# A nanobody against PqqD

The target is coenzyme PQQ synthesis protein D (PqqD) from Clostridia.

Target sequence: MKYTILPGIVRTEVCGETMLVACGSARGKAPYARMLNETAAFLWKQLELGRDEAAIIAALTEEYGIDEQTARAAYSSFAQKLKESGYLLEE

Starting nanobody, numbered sequentially along the chain: QVQLAESGGGLVQPGGSLRLSCSASGGTSYSFAGGWYRQAPGKQRELVASIMELLGDLTNYADSVKGRFTISRDNVEKRVYLEMNNLKPEDTAVYYCNAIGRGQNYWGQGTQVTVSS

A model of the two together, with the target as the first chain:
């Protein structure tokens, strides 16, 4: 399953924490800001780089020393929740 | 600088219950994943349960404990719990808590769980 970031979503830092905010017309689909913890911010950066699912899962296993099954479950949950909140488009 | 401490182990009869607790001290409390592992004498350490904070809680369990054990956490008190029900002699082991952050992997000293008549 491949996801892309909704055009108009901005990642910014607030008080040392990462936040997603929709700008312009994107506010109709993602009307509320969302805070990301360190790991969620890491995954968001992978999406900003345009990496596909396989590359993102590999990045998680490499960065956190977790197995592929765990990394796949983590990414799937992350992506589904952000899609539900309007931040990601499923292709 | 993060230190993990387990508590709640002990001796219990088959069919009994125990609740293990893992607390963190000595640094930031952030953790990508928390988990419980166990090691019986002469065996390799094995994963029992894991929990990840990633836009909500995601849990995973070893097949041998599914339906009997529940992992949870309290972000306010910065604790990870393992609730163990319907304990069997095969669950006898030293239980270790584990916390994984970005580039960091921490282990507790372990707490003994013994399930015996």
């Amino acid at each position: 399953m491949k996801y892309t970031i909704l055009p108009g979503i901005v990642r910014t830092e607030v008080c040392g924490e990462t936040m997603l905010v929709a700008c312009g017309s994107a506010r109709g689909k993602a009307p509320y800001a969302r805070m990301l913890n360190e790991t969620a911010a890491f995954l968001w950066k992978q999406l900003e780089l345009g990496r596909d699912e396989a590359a993102i899962i590999a990045a998680l296993t490499e960065e956190y020393g977790i197995d592929e099954q765990t990394a796949r479950a983590a990414y799937s949950s992350f992506a589904q929740k952000l899609k539900e909140s309007g931040y990601l488009l499923e292709e | 600088q993060v230190q993990l401490a387990e508590s709640g182990g002990g001796l219990v009869q088959p069919g009994g219950s125990l609740r293990l607790s893992c607390s963190a001290s000595g640094g930031t409390s952030y953790s990508f994943a928390g988990g419980w592992y166990r090691q019986a004498p002469g065996k390799q350490r094995e994963l029992v349960a894991s929990i990840m904070e990633l836009l909500g809680d995601l849990t995973n369990y070893a097949d041998s404990v599914k339906g009997r054990f529940t992992i949870s956490r309290d972000n306010v008190e910065k604790r990870v719990y393992l609730e163990m029900n319907n304990l069997k002699p095969e669950d006898t082991a030293v239980y270790y808590c584990n916390a994984i952050g970005r580039g960091q992997n921490y282990w507790g000293q372990g707490t003994q769980v013994t399930v015996s008549s």

Every structure and binding outcome here is computed, and none is measured.

## CDR2 and the target's Phe78 patch

Design 1 makes L55T, G56K, L58Q and R102Y in the starting nanobody, which is the first reference. In CDR2, Leu55 lies against the target's Phe78, Lys81 and Leu82 and has a backbone hydrogen bond to Lys81. Gly56 grazes that lysine, and Leu58 grazes the target's Ala73 and Ala74. In CDR3, Arg102 contacts the target's Glu38 and Tyr64 and forms a salt bridge with Glu63.

The substitutions are predicted to reduce affinity for the target. The variant has no reliable placement, so its contacts are unknown. Making both leucines polar and removing a salt bridge could each be costly, but the effects cannot be separated.

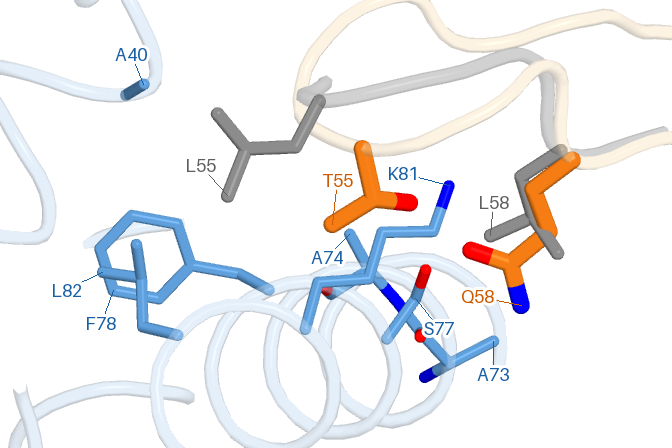
L55T and L58Q are laid onto the reference pose near the target's Ala73, Ala74, Phe78 and Lys81, with old side chains gray, new ones orange and target residues blue. Here and below, any dashes link polar atoms that lie close in one sampled model; the text goes by what most predictions agree on, which may be fewer bonds.

Design 2 makes L55K alone, replacing the leucine that meets the target's Phe78, Lys81 and Leu82. With this mutation, predicted binding goes down. Again the binding position is uncertain. Lysine probably suits the spot poorly because it brings a charge to a hydrophobic patch, next to the target's own positive Lys81. The starting sequence remains the reference.

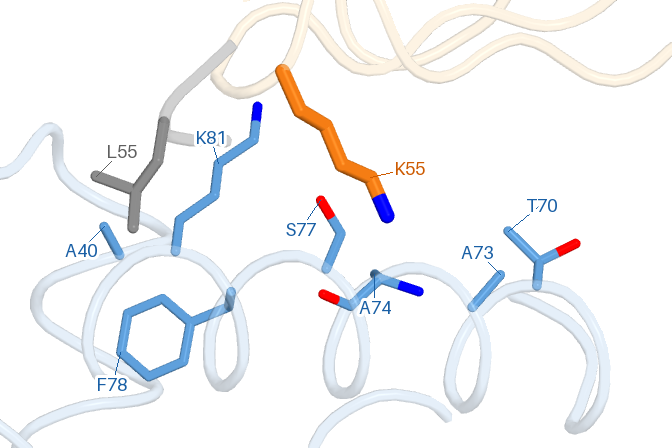
L55K is laid onto the reference pose near the target's Ala40, Phe78 and Lys81.

## CDR1 and the middle of the interface

Design 3 makes G34M in CDR1, where the glycine has no lasting contact with the target. Relative to the reference, computed affinity is raised, and the mutation is carried forward. The binder's Met34 makes no steady contact either, but its Leu54 gains a backbone hydrogen bond to the target's Lys81. The effect seems indirect: a larger hydrophobic side chain may fill space within the nanobody and support the binding loops.

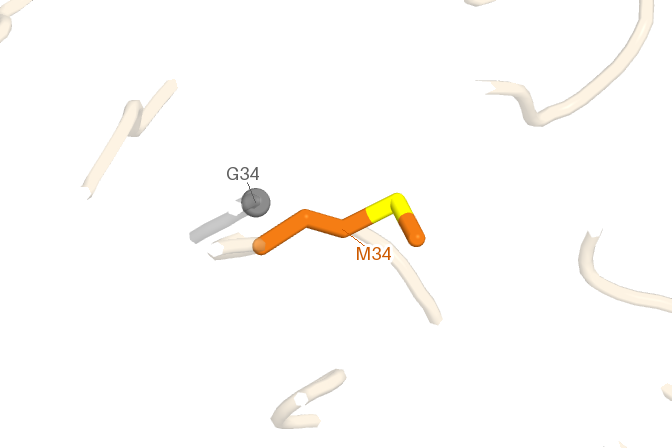
G34M is shown in close-up, with no target residue near enough to be drawn.

Design 4 makes L54V and L58V in CDR2. Leu54 sits among the target's Thr39, Ala40, Leu43, Ala74 and Phe78, with that backbone bond to Lys81, while Leu58 now touches Ala74 and Ser77. With both valines present, the binder's hold is predicted to tighten, and this becomes the reference.

Val54 keeps most of the leucine's neighbors, loses Leu43, and bonds through its backbone to the target's Asn37 instead of Lys81. Val58 rests on the target's Ala73 and Ser77. The binder's Ser50 gains a hydrogen bond to Thr70, and its Met52 trades Ala74 for Ile66, while CDR3 loses some packing against Tyr64 and Glu63. Shorter side chains may let CDR2 settle closer to the target's helices, though neither mutation can be credited alone.

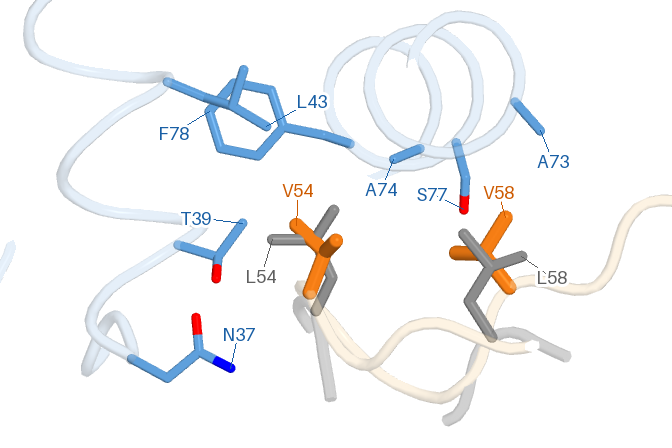
L54V and L58V are shown with the target's Asn37, Thr39, Ala73, Ala74, Ser77 and Phe78.

## Around the target's Tyr64 and Ile66

Design 5 makes I100V in CDR3, where the isoleucine leans on Ile66 in a target loop. Judged against the reference, the modelled hold is neither firmer nor looser. Valine keeps the Ile66 contact, and the binder's Arg102 picks up a salt bridge to Glu63 with no clear benefit. The extra carbon of isoleucine appears to matter little. The reference keeps Ile100.

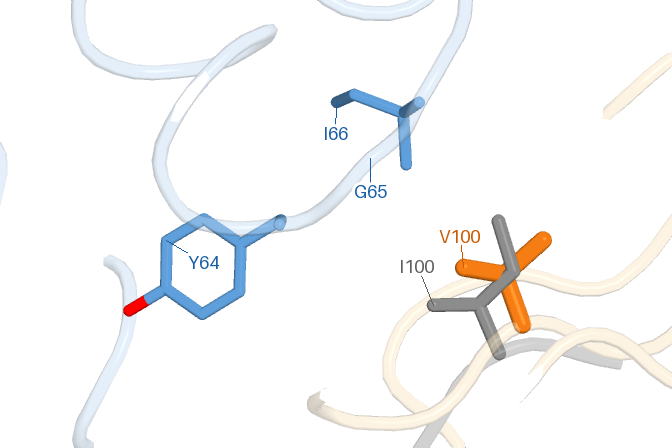
I100V is shown with the target's Tyr64, Gly65 and Ile66.

Design 6 makes S31L in CDR1, M52I in CDR2 and G103Y in CDR3. Of the old residues, only Met52 steadily touches the target, at Ile66 and Thr70. This variant is expected to bind more tightly than the reference, and all three mutations are kept.

Ile52 stays on the target's Thr70 and gives up Ile66, while Leu31 and Tyr103 form no persistent contacts. The contacts do not explain the gain. Replacing a flexible methionine and a glycine might steady the loops, but that is conjecture.

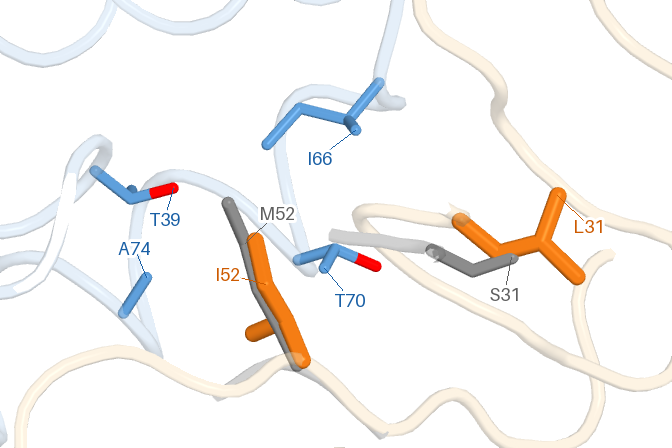
M52I and S31L are shown with the target's Thr39, Ile66, Thr70 and Ala74.

## The margins of CDR2 and CDR1

Design 7 makes D57E at a CDR2 position that has no regular partner on the target. The substitution is predicted to be neutral for affinity. Glutamate finds no partner either, and keeping the same charge on a slightly longer side chain presumably changes little. The reference keeps Asp57.

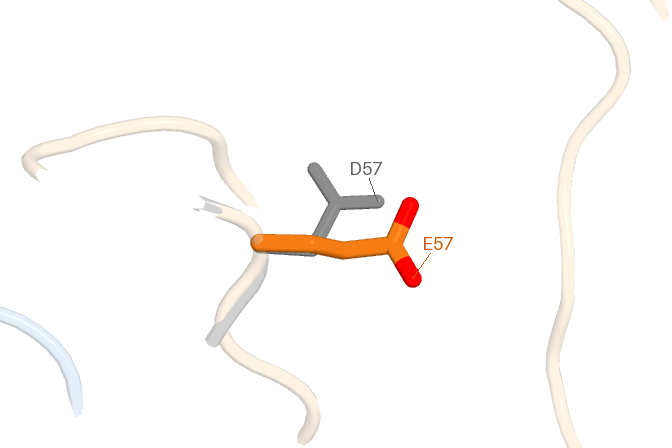
D57E is shown in close-up, with no target residue close enough to appear.

Design 8 makes F32L in CDR1, where the phenylalanine now lies against the target's Glu38 and Tyr64. With leucine here, computed binding stays about where it was. Leu32 loses Glu38 but still meets Tyr64, suggesting that a sizable hydrophobic side chain is enough and a ring is optional. Phe32 stays in the reference.

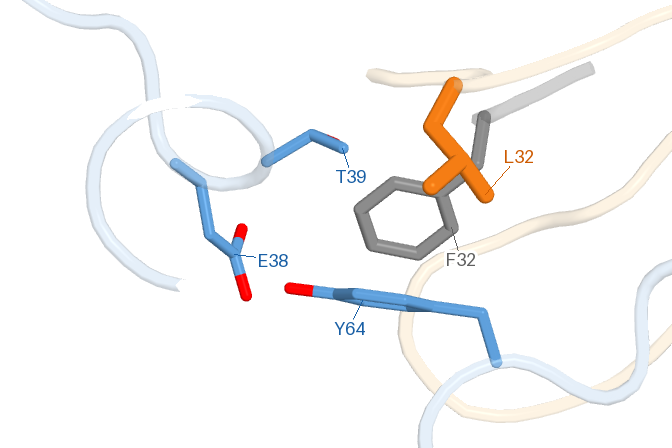
F32L is shown with the target's Glu38, Thr39 and Tyr64.

Design 9 makes S29L, F32N, I52M and I100V. Ser29 has no steady contact, Phe32 touches the target's Glu38 and Tyr64, Ile52 touches Thr70, and Ile100 touches Ile66. Relative to the reference, predicted affinity is lowered, and the set is dropped.

Leu29 stays clear of the target, Asn32 keeps only Tyr64, Met52 adds Ile66 to its Thr70 contact, and Val100 keeps Ile66. Since I100V was neutral in an earlier background, the others are likelier causes. A polar amide against the tyrosine ring is one candidate.

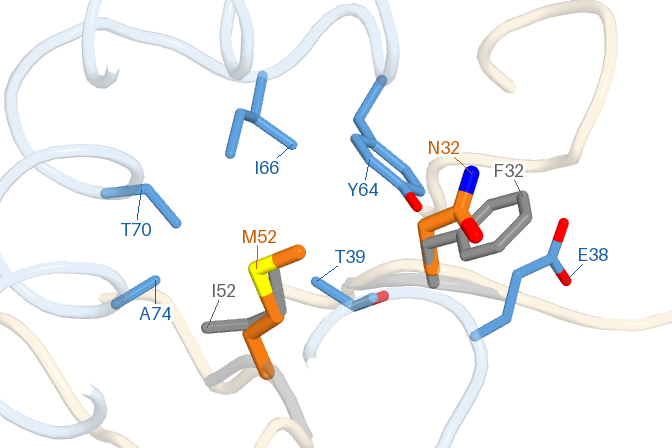
I52M and F32N are shown with the target's Glu38, Tyr64, Ile66 and Thr70.

## Position 55 and the loops around it

Design 10 makes F32V, L55F, G56L and R102T. Phe32 meets the target's Glu38 and Tyr64. Leu55 now contacts Ala40 as well as Phe78, Lys81 and Leu82, and has its backbone bond to Lys81. Gly56 brushes Lys81, and Arg102 forms a salt bridge with Glu38. With these mutations present, the modelled hold loosens, so none is kept.

Phe55 reaches farther, to the target's Arg34 and Leu36, but lacks the backbone bond. Val32 retains only Tyr64, Leu56 still just skims Lys81, and Thr102 replaces the salt bridge with a hydrogen bond and packing. The binder's Tyr30 and Ile100 gain contacts, while its framework residues Leu47 and Asn60 leave the target's Gln69 and Ala73. The added packing may not make up for the lost bonds and framework support.

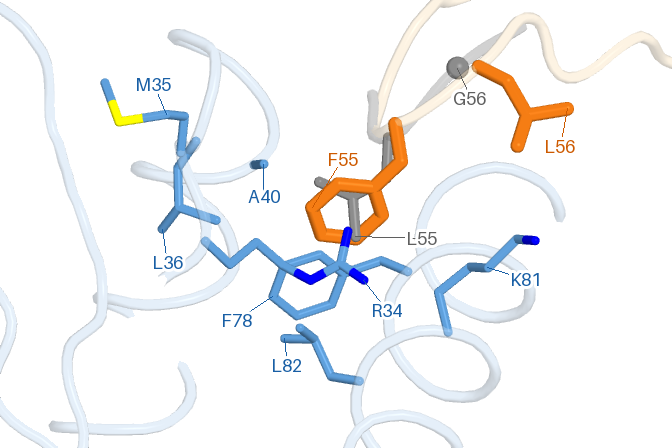
L55F and G56L are shown with the target's Arg34, Leu36, Phe78, Lys81 and Leu82.

Design 11 makes L55P alone, replacing the leucine that bonds to the target's Lys81 and fits among Ala40, Phe78 and Leu82. Judged against the reference, the predicted hold is far looser, and Leu55 stays.

Pro55 loses Leu82, its backbone bond moves to the target's Ser77, and the nanobody shifts. The binder's Tyr30 gains contacts with the target's Asn37, Glu38 and Thr39. Meanwhile its Phe32 leaves Glu38, its Tyr37 loses a hydrogen bond to Asp67, and its Leu47 leaves Gln69. Proline restricts the backbone and has no amide hydrogen, so it probably distorts the CDR2 tip in a way that unsettles distant contacts.

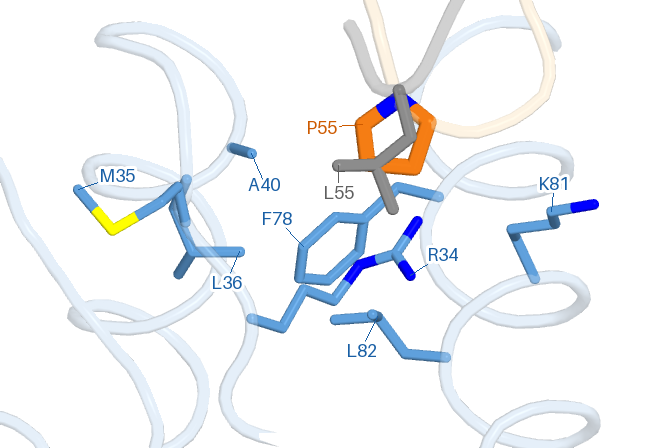
L55P is shown with the target's Ala40, Phe78, Lys81 and Leu82.

Design 12 makes V54N, L55F, I100M and N105L. Val54 contacts the target's Ala40, Ala74 and Phe78 and has a backbone bond to Asn37, with Leu55 beside it on the Phe78 patch. In CDR3, Ile100 touches the target's Ile66, and Asn105 hydrogen-bonds to the backbone of Gly65.

This variant is expected to bind much less tightly than the reference and is set aside. No dependable arrangement of the complex emerges. Asn54 would put a polar group in hydrophobic surroundings, and the Leu105 side chain cannot hydrogen-bond, so there are several possible causes.

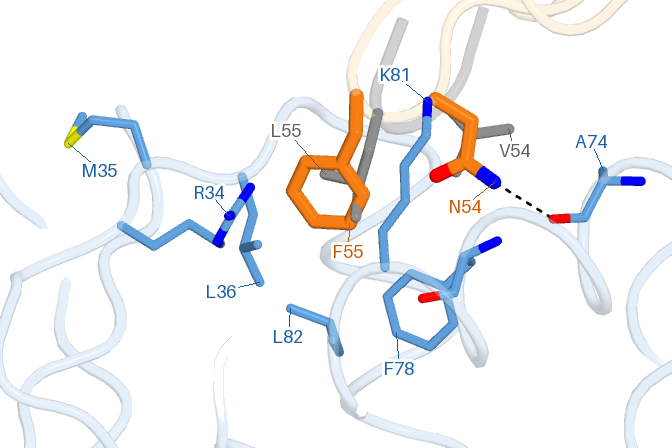
L55F and V54N are shown with the target's Leu36, Ala74, Phe78, Lys81 and Leu82.

Design 13 makes F32L, V54N, L55V and I100L. Phe32 and Ile100 cover the target's Tyr64 and Ile66, respectively, while Val54 and Leu55 share Ala40 and Phe78. The substitutions are predicted to reduce affinity sharply, and the reference stands.

Here too the nanobody cannot be placed with confidence. F32L was neutral alone, and V54N is shared with design 12, which casts suspicion on the asparagine. Both designs also change positions 55 and 100, however, so the case stays open.

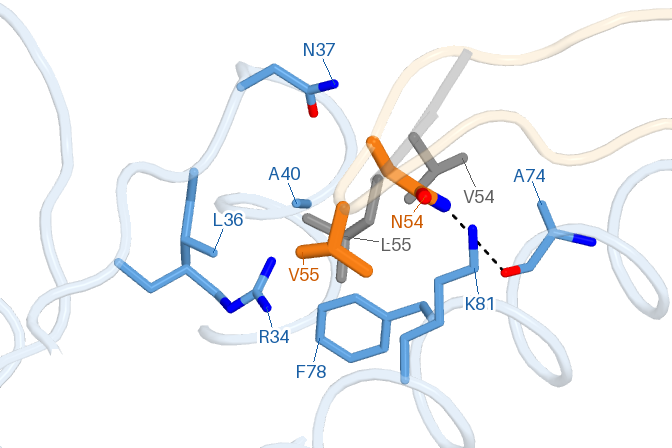
L55V and V54N are shown with the target's Asn37, Ala40, Ala74, Phe78 and Lys81.

## The target's Thr70 and Glu38

Design 14 makes S50N and T59K in CDR2, with I100L and R102K in CDR3. Ser50 nestles against the target's Thr70 and hydrogen-bonds to it, and Thr59 lightly touches Ala73. Ile100 meets Ile66, and Arg102 pairs with Glu38. With these mutations, computed binding goes down steeply, and they are discarded.

Asn50 keeps the hydrogen bond but loses the packing, Lys59 makes no lasting contact, and Leu100 stays on Ile66. Lys102 forms salt bridges with the target's Glu38 and Glu63 and touches Tyr64. CDR1 gains contacts with the target's Asn37, Thr39 and Ile66 but loses the one between Phe32 and Glu38. As in design 11, the binder's Tyr37 and Leu47 leave Asp67 and Gln69. Lost framework support may outweigh the added charge pairing, though the responsible mutation is unknown.

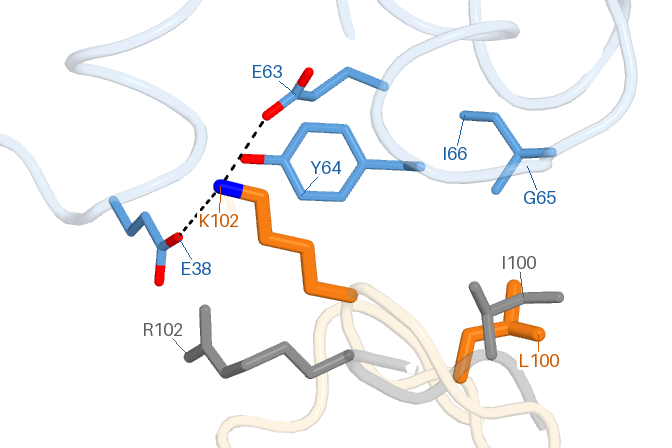
R102K and I100L are shown with the target's Glu38, Glu63, Tyr64 and Ile66.

## The CDR2 tip and its flanking loops

Design 15 makes F32P, L55Q, V58I and N105D. Phe32 contacts the target's Glu38 and Tyr64, Leu55 occupies the Phe78 patch, Val58 rests on Ala73 and Ser77, and Asn105 bonds to the Gly65 backbone. Relative to the reference, predicted affinity is greatly lowered, and nothing is carried forward.

The variant has no trustworthy binding position. A polar Gln55 would fit the pattern seen with lysine, but proline could also bend CDR1, and aspartate lacks the side-chain hydrogen bond donor of asparagine.

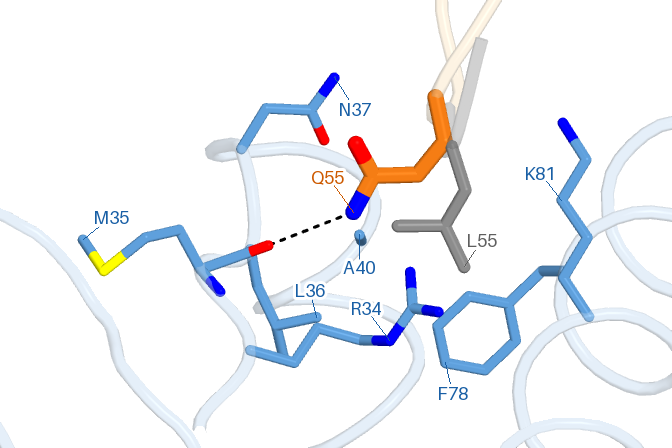
L55Q is shown with the target's Arg34, Leu36, Ala40, Phe78 and Lys81.

Design 16 makes S29D, L55I, D57E and Q104E. Only Leu55 is in steady contact with the target, at Ala40, Phe78, Lys81 and Leu82. With this set present, the hold is predicted to tighten, and the design becomes the reference.

Ile55 preserves the backbone bond to Lys81 and the packing against Phe78, Lys81 and Leu82, trading Ala40 for the target's Arg34. Asp29, Glu57 and Glu104 have no stable partners. Isoleucine offers the same hydrophobic bulk in a different shape and may fit better, but the added negative charge could also contribute. D57E was neutral alone, and the others are not tested singly.

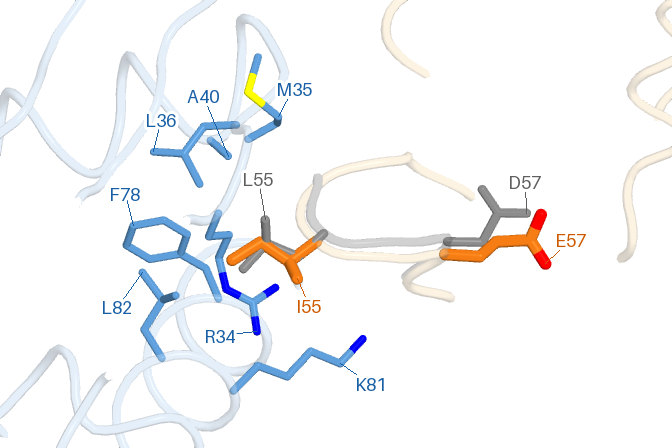
L55I and D57E are shown with the target's Arg34, Phe78, Lys81 and Leu82.

Design 17 makes F32N alone, replacing the ring that lies against the target's Glu38 and Tyr64. Judged against the reference, the modelled hold is looser, and Phe32 stays. Asn32 touches only Tyr64, just as leucine did without penalty, so losing Glu38 is unlikely to be the explanation. More probably, a small polar side chain covers the tyrosine less well than a larger hydrophobic one. This may also account for part of the drop in design 9.

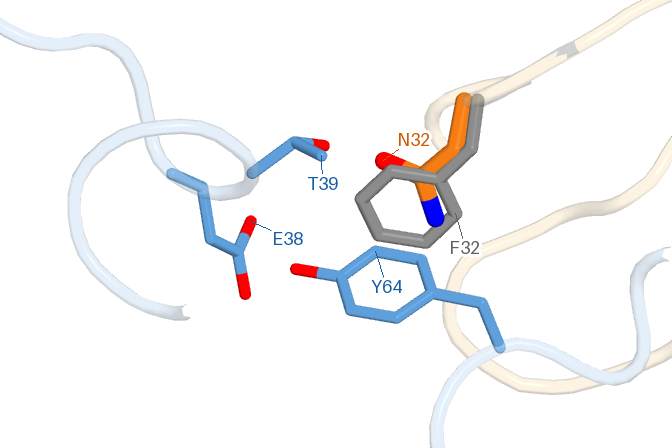
F32N is shown with the target's Glu38, Thr39 and Tyr64.

## The complex and what the target favors

Design 16 is the best overall, with a confidently modelled interface and far better predicted binding than the starting nanobody. It carries S29D, S31L, G34M, M52I, L54V, L55I, D57E, L58V, G103Y and Q104E.

Final sequence: QVQLAESGGGLVQPGGSLRLSCSASGGTDYLFAMGWYRQAPGKQRELVASIIEVIGEVTNYADSVKGRFTISRDNVEKRVYLEMNNLKPEDTAVYYCNAIGRYENYWGQGTQVTVSS

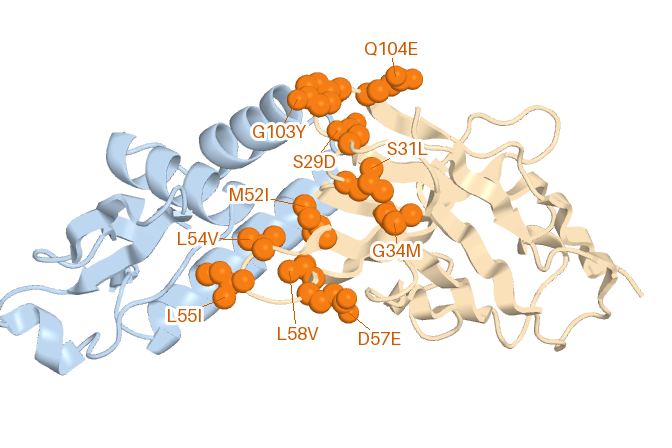
The whole final complex is shown with the target pale blue, the binder pale orange and the side chains that differ from the start as orange spheres.

The predictions favor an interface built around CDR2. Binder position 55 suits leucine or isoleucine against the target's Phe78, Lys81 and Leu82, with the backbone bond to Lys81 intact. Valines at 54 and 58, favored as a pair, lie along the target's helices, and the backbone of binder residues 53 and 54 bonds to its Asn37. The target's Thr70 is met by a small hydrogen-bonding Ser50 and a hydrophobic Ile52.

Around that core, the predictions favor phenylalanine or leucine at binder position 32 against Tyr64, and isoleucine or valine at 100 against Ile66. The best design also keeps Arg102 paired with the target's Glu38, and framework residues Leu47 and Asn60 against its Gln69 and Ala73. Methionine at binder position 34 helps without steadily touching the target.

The clearest things to avoid are lysine or proline at binder position 55 and asparagine at 32, each of which lowers predicted binding alone. Asparagine at 54 and threonine or glutamine at 55 are suspect, though they appear only in combinations. Extra contacts at one spot do not pay off in these predictions when the framework loses its footing on the target.